# Reading the interface between a nanobody and a phage protein

The target is a phage protein from Lancefieldella, possibly a single domain of it.

Target sequence: MADFTFEVDGTTYELLYAEKRVEMAETAMGNKSIISVFTAQPTLRETKTIFAYGIRESGQSAWVNPTQAIELAGKYLQEHGYAQMIEAVSDSLMKDCGFLFR

Starting nanobody: QVQLVESGGGLVQAGGSLRLSCAASRRSSIFYPMAWFRQAPGKEREFVAKINPDGSSTTYGDSVKGRFTISRDNAEYLVYLQMDSLKPEDTAVYYCAAELSFRDDDGTYRTYYWGQGTQVTVSS

Structure prediction before any mutation:
């Protein structure tokens, strides 16, 4: 059950991270660890990428494909801003995968 | 949204020491640079110190360099400011801050979440 949800065009999405989704996001960022990305101040692209790899449509078992997920992340950013996006990512990562960052 | 609570302020004689603490409400605080700022009456808020998320880098304002030390305990979600060799001009309200930021081609964009502040008074 996800604590964070958002809506785009009438569809509800959630952020939910699994260890494999974190690994895929890191690979997509050129094999950078997420803590190193935050330590070096993430780029907009890195923030959107981490957000995107956590996107799942509410009620579905599969994560949204990368192309659609990046588009959804972009729409979220335009609607809510980077501070809310960074909070959503960081809160969801600690909720789902906190042991990876201790 | 992360909430920050400062403690450890008070009255101290010049030359003395004080340690401020900042407790973060959320475990996600470990991803954020954390900073201390201060504001004396009638002055603008002044940068004091900053520590990056993994604690590997610290930055200090010129007026406190060598006297103040910032540190963090990510296991307990705490940030500290050790203040030594205090002077009357260090008297201010001290604020803990969490930095949410990103970088693009044009620069760095930052938002700070602020604590309520703790008063430090240094008497001669």
């Amino acid at each position: 059950m996800a604590d964070f949800t958002f809506e785009v065009d009438g569809t509800t999405y959630e952020l939910l991270y699994a260890e494999k989704r974190v690994e895929m996001a890191e690979t997509a960022m050129g094999n950078k660890s997420i803590i190193s990305v935050f330590t070096a101040q993430p780029t907009l692209r890195e923030t959107k990428t981490i957000f995107a790899y956590g996107i799942r449509e509410s009620g579905q078992s599969a994560w949204v494909n990368p192309t659609q997920a990046i588009e959804l992340a972009g729409k979220y950013l335009q609607e809510h801003g980077y501070a809310q996006m960074i909070e959503a990512v960081s809160d969801s990562l600690m909720k789902d995968c906190g042991f990876l960052f201790r | 949204q992360v909430q920050l609570v400062e403690s450890g302020g008070g009255l101290v004689q010049a030359g003395g020491s004080l340690r401020l603490s900042c407790a973060a409400s959320r475990r996600s605080s470990i991803f954020y640079p954390m900073a201390w700022f201060r504001q004396a009456p009638g002055k603008e808020r002044e940068f004091v110190a900053k520590i990056n998320p993994d604690g590997s880098s610290t930055t200090y304002g010129d007026s406190v360099k060598g006297r103040f030390t910032i540190s963090r305990d990510n296991a307990e979600y705490l940030v500290y400011l050790q203040m030594d060799s205090l002077k009357p001009e260090d008297t201010a309200v001290y604020y803990c801050a969490a930095e949410l930021s990103f970088r693009d081609d044009d620069g760095t964009y930052r938002t700070y979440y602020w604590g309520q502040g703790t008063q430090v008074t240094v008497s001669s």

The site includes a helix and loop running from target F38 to E46, a helical stretch from Y82 to M94, and F101. Numbering runs sequentially along each chain rather than by an antibody scheme, and mutations are always in the binder. All structures and binding outcomes here are computational estimates, and none has been measured. Each variant is compared with the baseline, the best design so far.

## CDR2 and CDR3

How do S56H, F102V and T108Q alter the interaction with the target?

Prediction: It is greatly diminished, with no reliable pose. Binder S56 and T108 only graze the target, while F102 rests against target L44 and Y82. Losing that ring may matter, but the mutations are not separated.

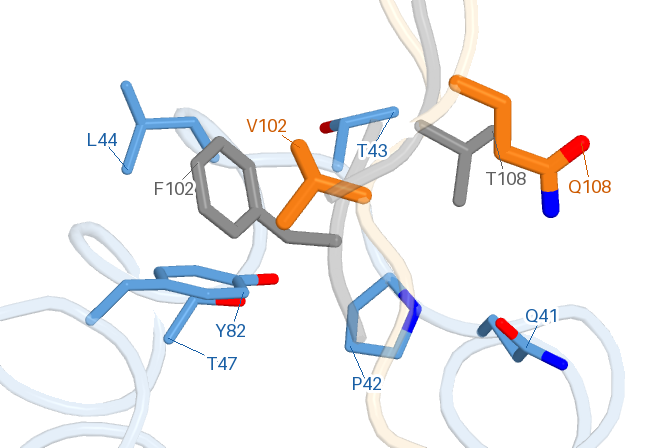
F102V and T108Q near target L44 and Y82, with old side chains gray, new ones orange and target residues blue. In every panel, a dashed line is a polar contact in that particular model; the text counts only contacts that most of the models share.

How do P53L and E99I change binding?

Prediction: They erode it severely, and the complex cannot be placed with confidence. In the baseline, binder P53 lies against target T39 and E99 hydrogen-bonds to target Q41, a bond isoleucine's side chain cannot make.

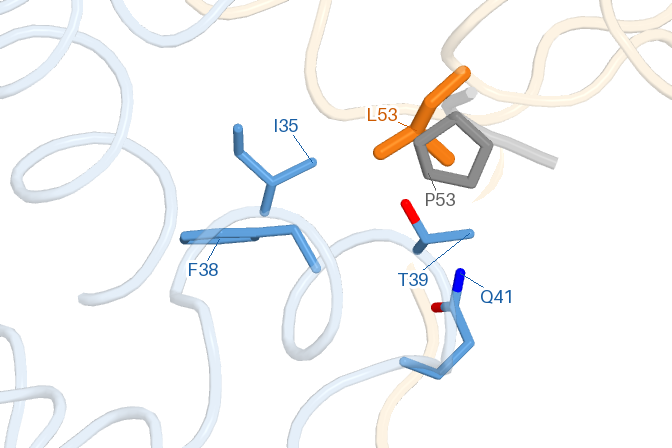
P53L near target F38, T39 and Q41.

What do L100I and F102P do to binding?

Prediction: They strengthen it, and this variant becomes the baseline. I100 keeps target A83 but loses I86 and E87. P102 retains target L44 and Y82 and adds T43, while binder R103 gains a salt bridge to target E46. Proline may stiffen CDR3 in a useful shape.

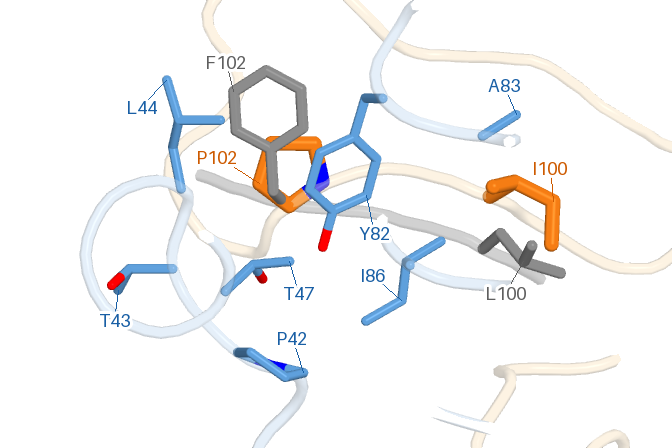
F102P and L100I near target T43, L44, Y82 and A83.

Do P33T, I100L and S101Q improve affinity?

Prediction: Yes, and all are carried forward. Leucine regains target I86, plausibly improving nonpolar packing. T33 only brushes target Q41, where proline packed, and Q101 keeps the backbone hydrogen bond to Q41 but loses serine's additional bond.

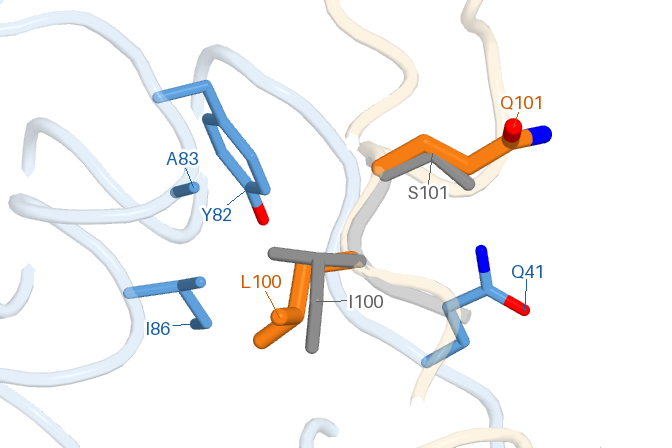
I100L and S101Q near target Q41, A83 and I86.

How is the interaction affected by Q101S and Y113R?

Prediction: It is enhanced, giving a new baseline. R113 replaces tyrosine's hydrogen bond and packing at target E87 with a salt bridge, while S101 keeps the backbone bond to target Q41. Charge pairing is a likely contributor, though it is not isolated.

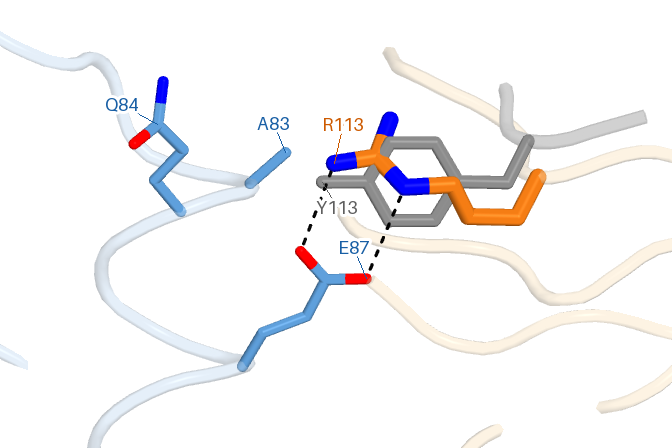
Y113R near target A83, Q84 and E87.

What change in binding follows S101T and P102L?

Prediction: Binding erodes sharply, leaving no dependable pose. Threonine can still offer a backbone bond to target Q41, but leucine lacks the ring that constrains proline beside target T43, L44 and Y82.

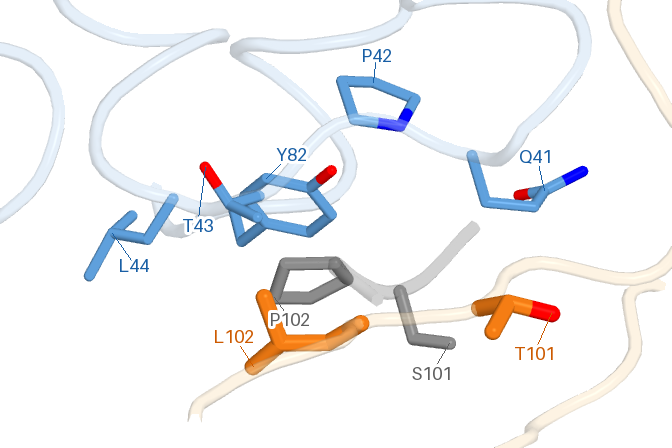
P102L and S101T near target Q41, T43, L44 and Y82.

What do P53G, P102V and R113Y do to binding?

Prediction: They weaken it greatly, and the pose is unresolved. They remove the prolines that meet target T39 and L44, along with the charge facing target E87. Any of these losses could contribute.

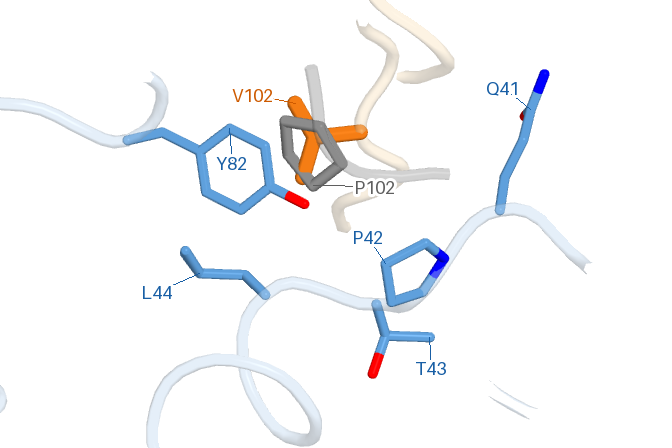
P102V near target T43, L44 and Y82.

## CDR1 and CDR3

Is affinity improved by F31W and P102G?

Prediction: No, it drops steeply, with no trustworthy pose. Tryptophan enlarges the side chain facing target F38, L93, M94 and F101, while glycine removes the packing at target L44 and may loosen CDR3.

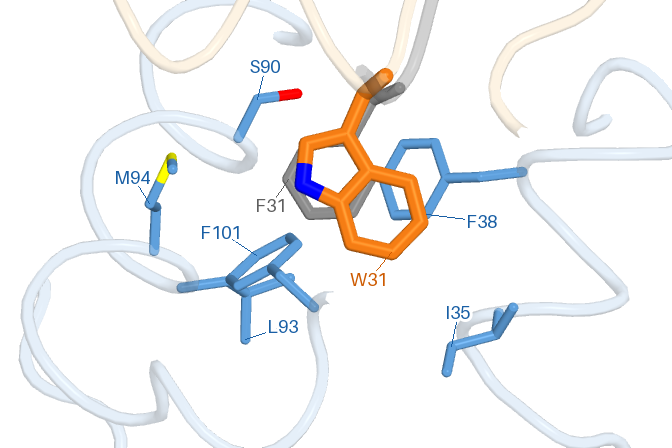
F31W near target F38, L93, M94 and F101.

How do I30A and F31H alter the interaction?

Prediction: It is diminished. A30 loses isoleucine's hold on target M94 and F101. H31 adds a hydrogen bond to target S90 but loses L93, suggesting that a polar bond does not repay the lost hydrophobic contact.

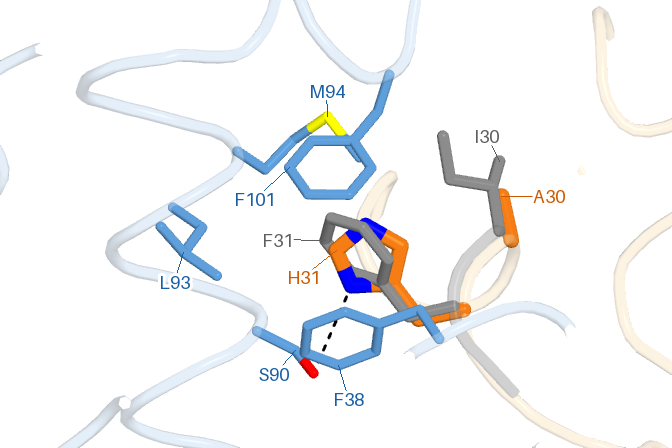
F31H and I30A near target S90, L93, M94 and F101.

How does binding change with S101I, P102I and R113Y?

Prediction: It erodes heavily, and no convincing pose emerges. Adjacent branched isoleucines may distort the loop along target Q41 to L44, and tyrosine cannot form the salt bridge to target E87.

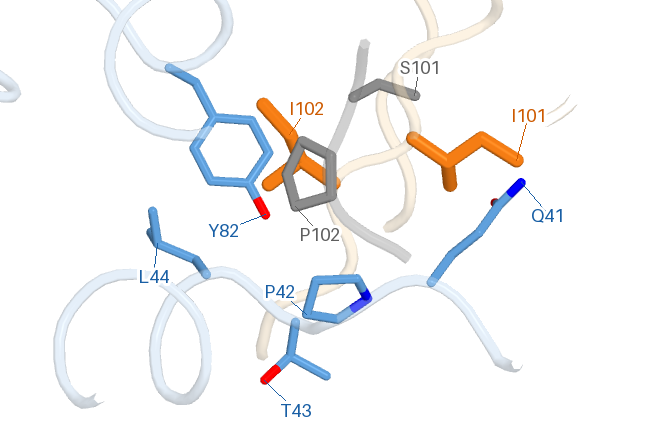
P102I and S101I near target Q41, L44 and Y82.

What happens to binding with S28E, S101G and R103N?

Prediction: It weakens greatly, and placement is uncertain. Binder S28 hydrogen-bonds to target D91, which glutamate could repel, and glycine may slacken CDR3. Asparagine lacks the reach and charge with which R103 binds the backbone of target A40 and Q41 and pairs with E46.

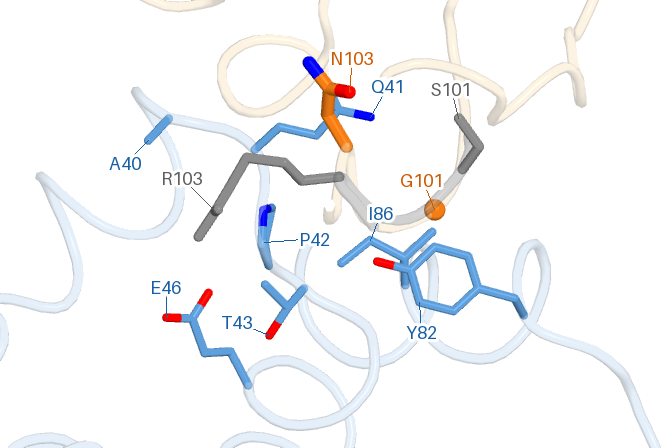
R103N and S101G laid onto the baseline pose, near target A40, Q41 and E46.

Do R27K and S101T raise affinity?

Prediction: No, affinity is about steady, and the baseline stays. K27 makes lighter contact with target M94 than arginine does, and T101 keeps the backbone bond to target Q41. This tolerance points to P102L as the main problem in the earlier S101T and P102L variant.

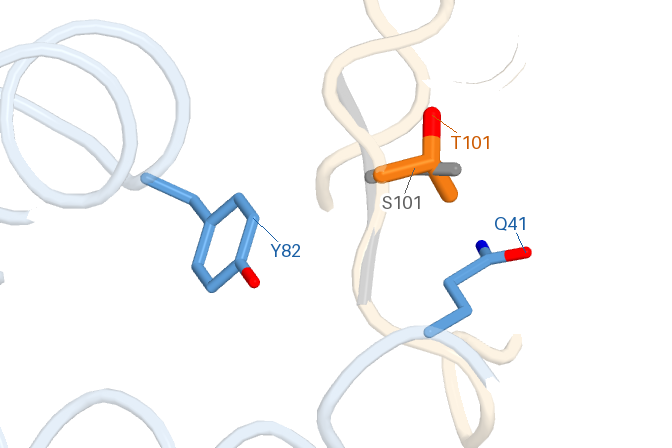
S101T near target Q41 and Y82.

How do P102L, D104G and T111M affect the interaction?

Prediction: It is diminished. L102 still meets target T43, L44 and Y82, and M111 still meets A83. However, G104 loses aspartate's packing on target T43 and its bond to the L44 backbone, and binder S101 loses its bond to target Q41. Loop geometry may matter beyond filling the space.

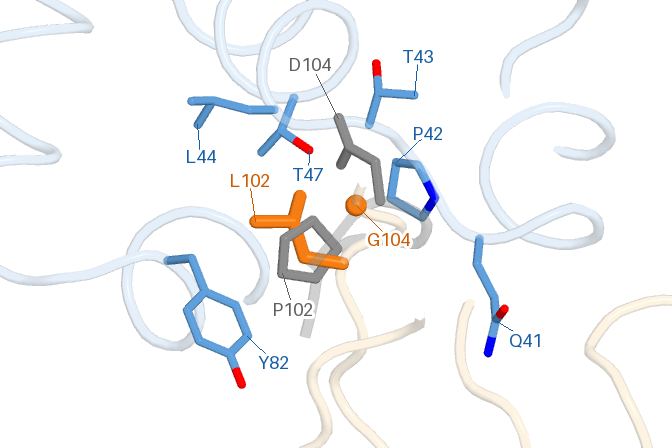
P102L and D104G near target T43, L44 and Y82.

How do F31W and S101T change binding?

Prediction: They leave it about as is, and neither is kept. W31 touches the same target residues as phenylalanine, and T101 preserves the bond to target Q41. This suggests P102G was the main liability when paired with F31W.

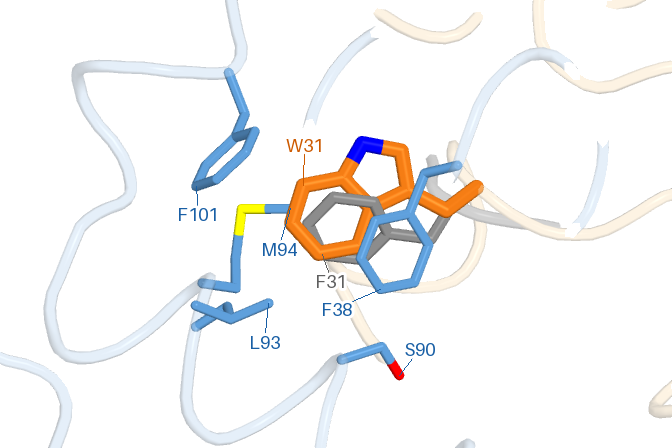
F31W near target F38, S90, L93, M94 and F101.

What do P102F and R113Y do to binding?

Prediction: They weaken it greatly. Both restore starting residues. F102 reaches target Y82 but loses T43 and L44, and Y113 trades the salt bridge at target E87 for a hydrogen bond and packing. Their separate shares are unknown.

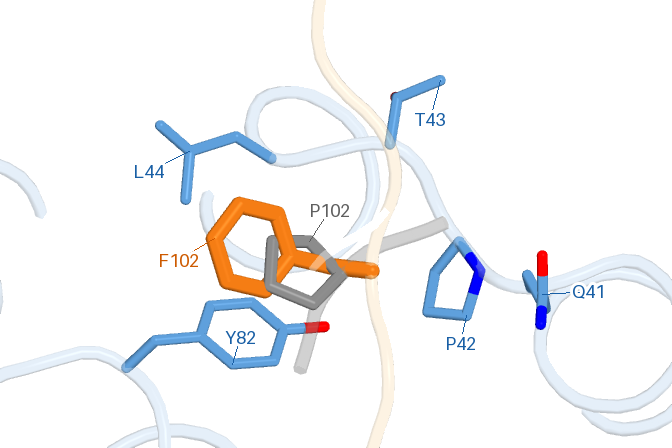
P102F near target T43, L44 and Y82.

Does affinity improve with F31M and L100M?

Prediction: Yes, and this variant becomes the baseline. M31 covers the same target residues as phenylalanine, while M100 keeps target A83 and E87 but loses I86. Binder Y32 gains a hydrogen bond to target S90, and N52 gains one to the T39 backbone. Flexible methionines may let the loops settle more closely, though their own contacts do not explain the gain.

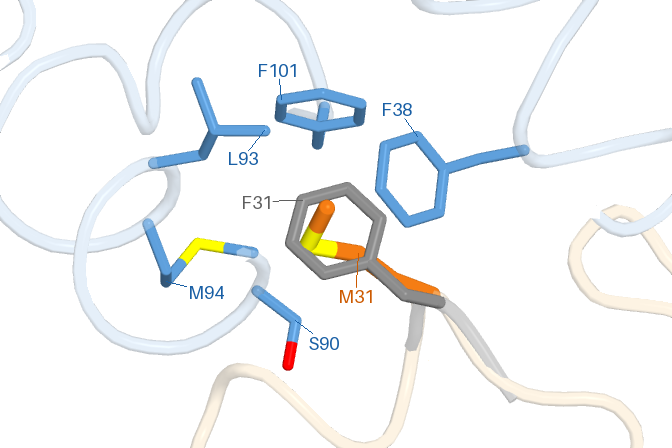
F31M near target F38, L93, M94 and F101.

How do S101L and P102L alter the interaction?

Prediction: It is greatly diminished, with no credible pose. Leucines replace the small serine bonded to target Q41 and the proline against target T43, L44 and Y82, possibly changing the loop's shape.

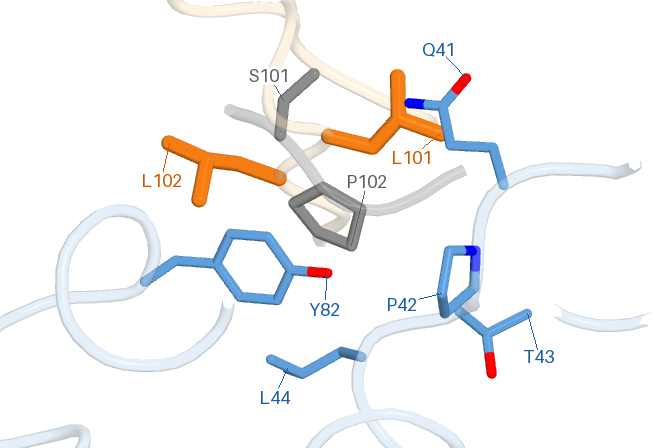
P102L and S101L laid onto the baseline pose, near target Q41, L44 and Y82.

What change in binding comes with I30L and R103F?

Prediction: Binding erodes severely, and the pose is left in doubt. Leucine keeps a hydrophobic group for target M94 and F101. Phenylalanine cannot reproduce arginine's side-chain hydrogen bonds or its salt bridge to target E46, making R103F the likelier cause.

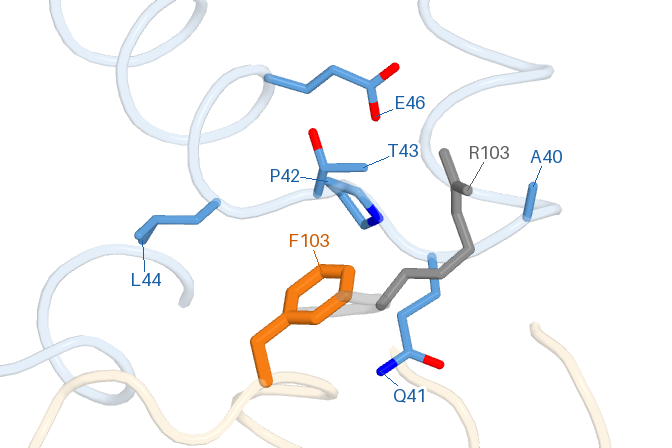
R103F laid onto the baseline pose, near target A40, Q41 and E46.

## What this target wants

The best design overall is the F31M and L100M variant. It differs from the start by F31M, P33T, L100M, F102P and Y113R, and is predicted to bind far better, with a confidently modelled interface.

Final sequence: QVQLVESGGGLVQAGGSLRLSCAASRRSSIMYTMAWFRQAPGKEREFVAKINPDGSSTTYGDSVKGRFTISRDNAEYLVYLQMDSLKPEDTAVYYCAAEMSPRDDDGTYRTYRWGQGTQVTVSS

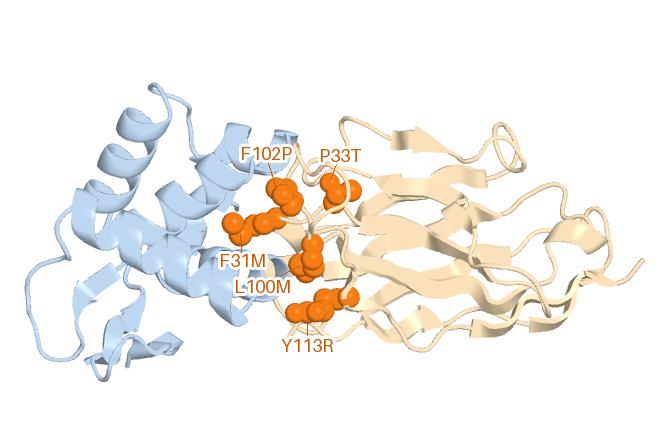
The whole final complex, with the target pale blue, the binder pale orange and side chains that differ from the start as orange spheres.

In CDR1, the predictions favor hydrophobic side chains at binder positions 30 and 31, against the patch formed by target F38, L93, M94 and F101. Position 31 accepts methionine, phenylalanine or tryptophan. Nearby, binder R26, S28 and Y32 supply polar partners for target D91 and S90. In CDR2, N52 and P53 meet target T39.

In CDR3, they favor a nonpolar residue at 100 against target A83, and proline at 102 against target T43, L44 and Y82. Position 101 bonds to target Q41 through the backbone and accepts serine or threonine. Arginines at 103 and 113 pair with target E46 and E87, and D104 bonds to the target L44 backbone.

The predictions argue against replacing binder P102, since every variant that does so fares worse. They also discourage removing either CDR3 arginine or P53, and making positions 30 and 31 small or polar. Because the mutations come in combinations, these preferences are inferred from patterns across the variants.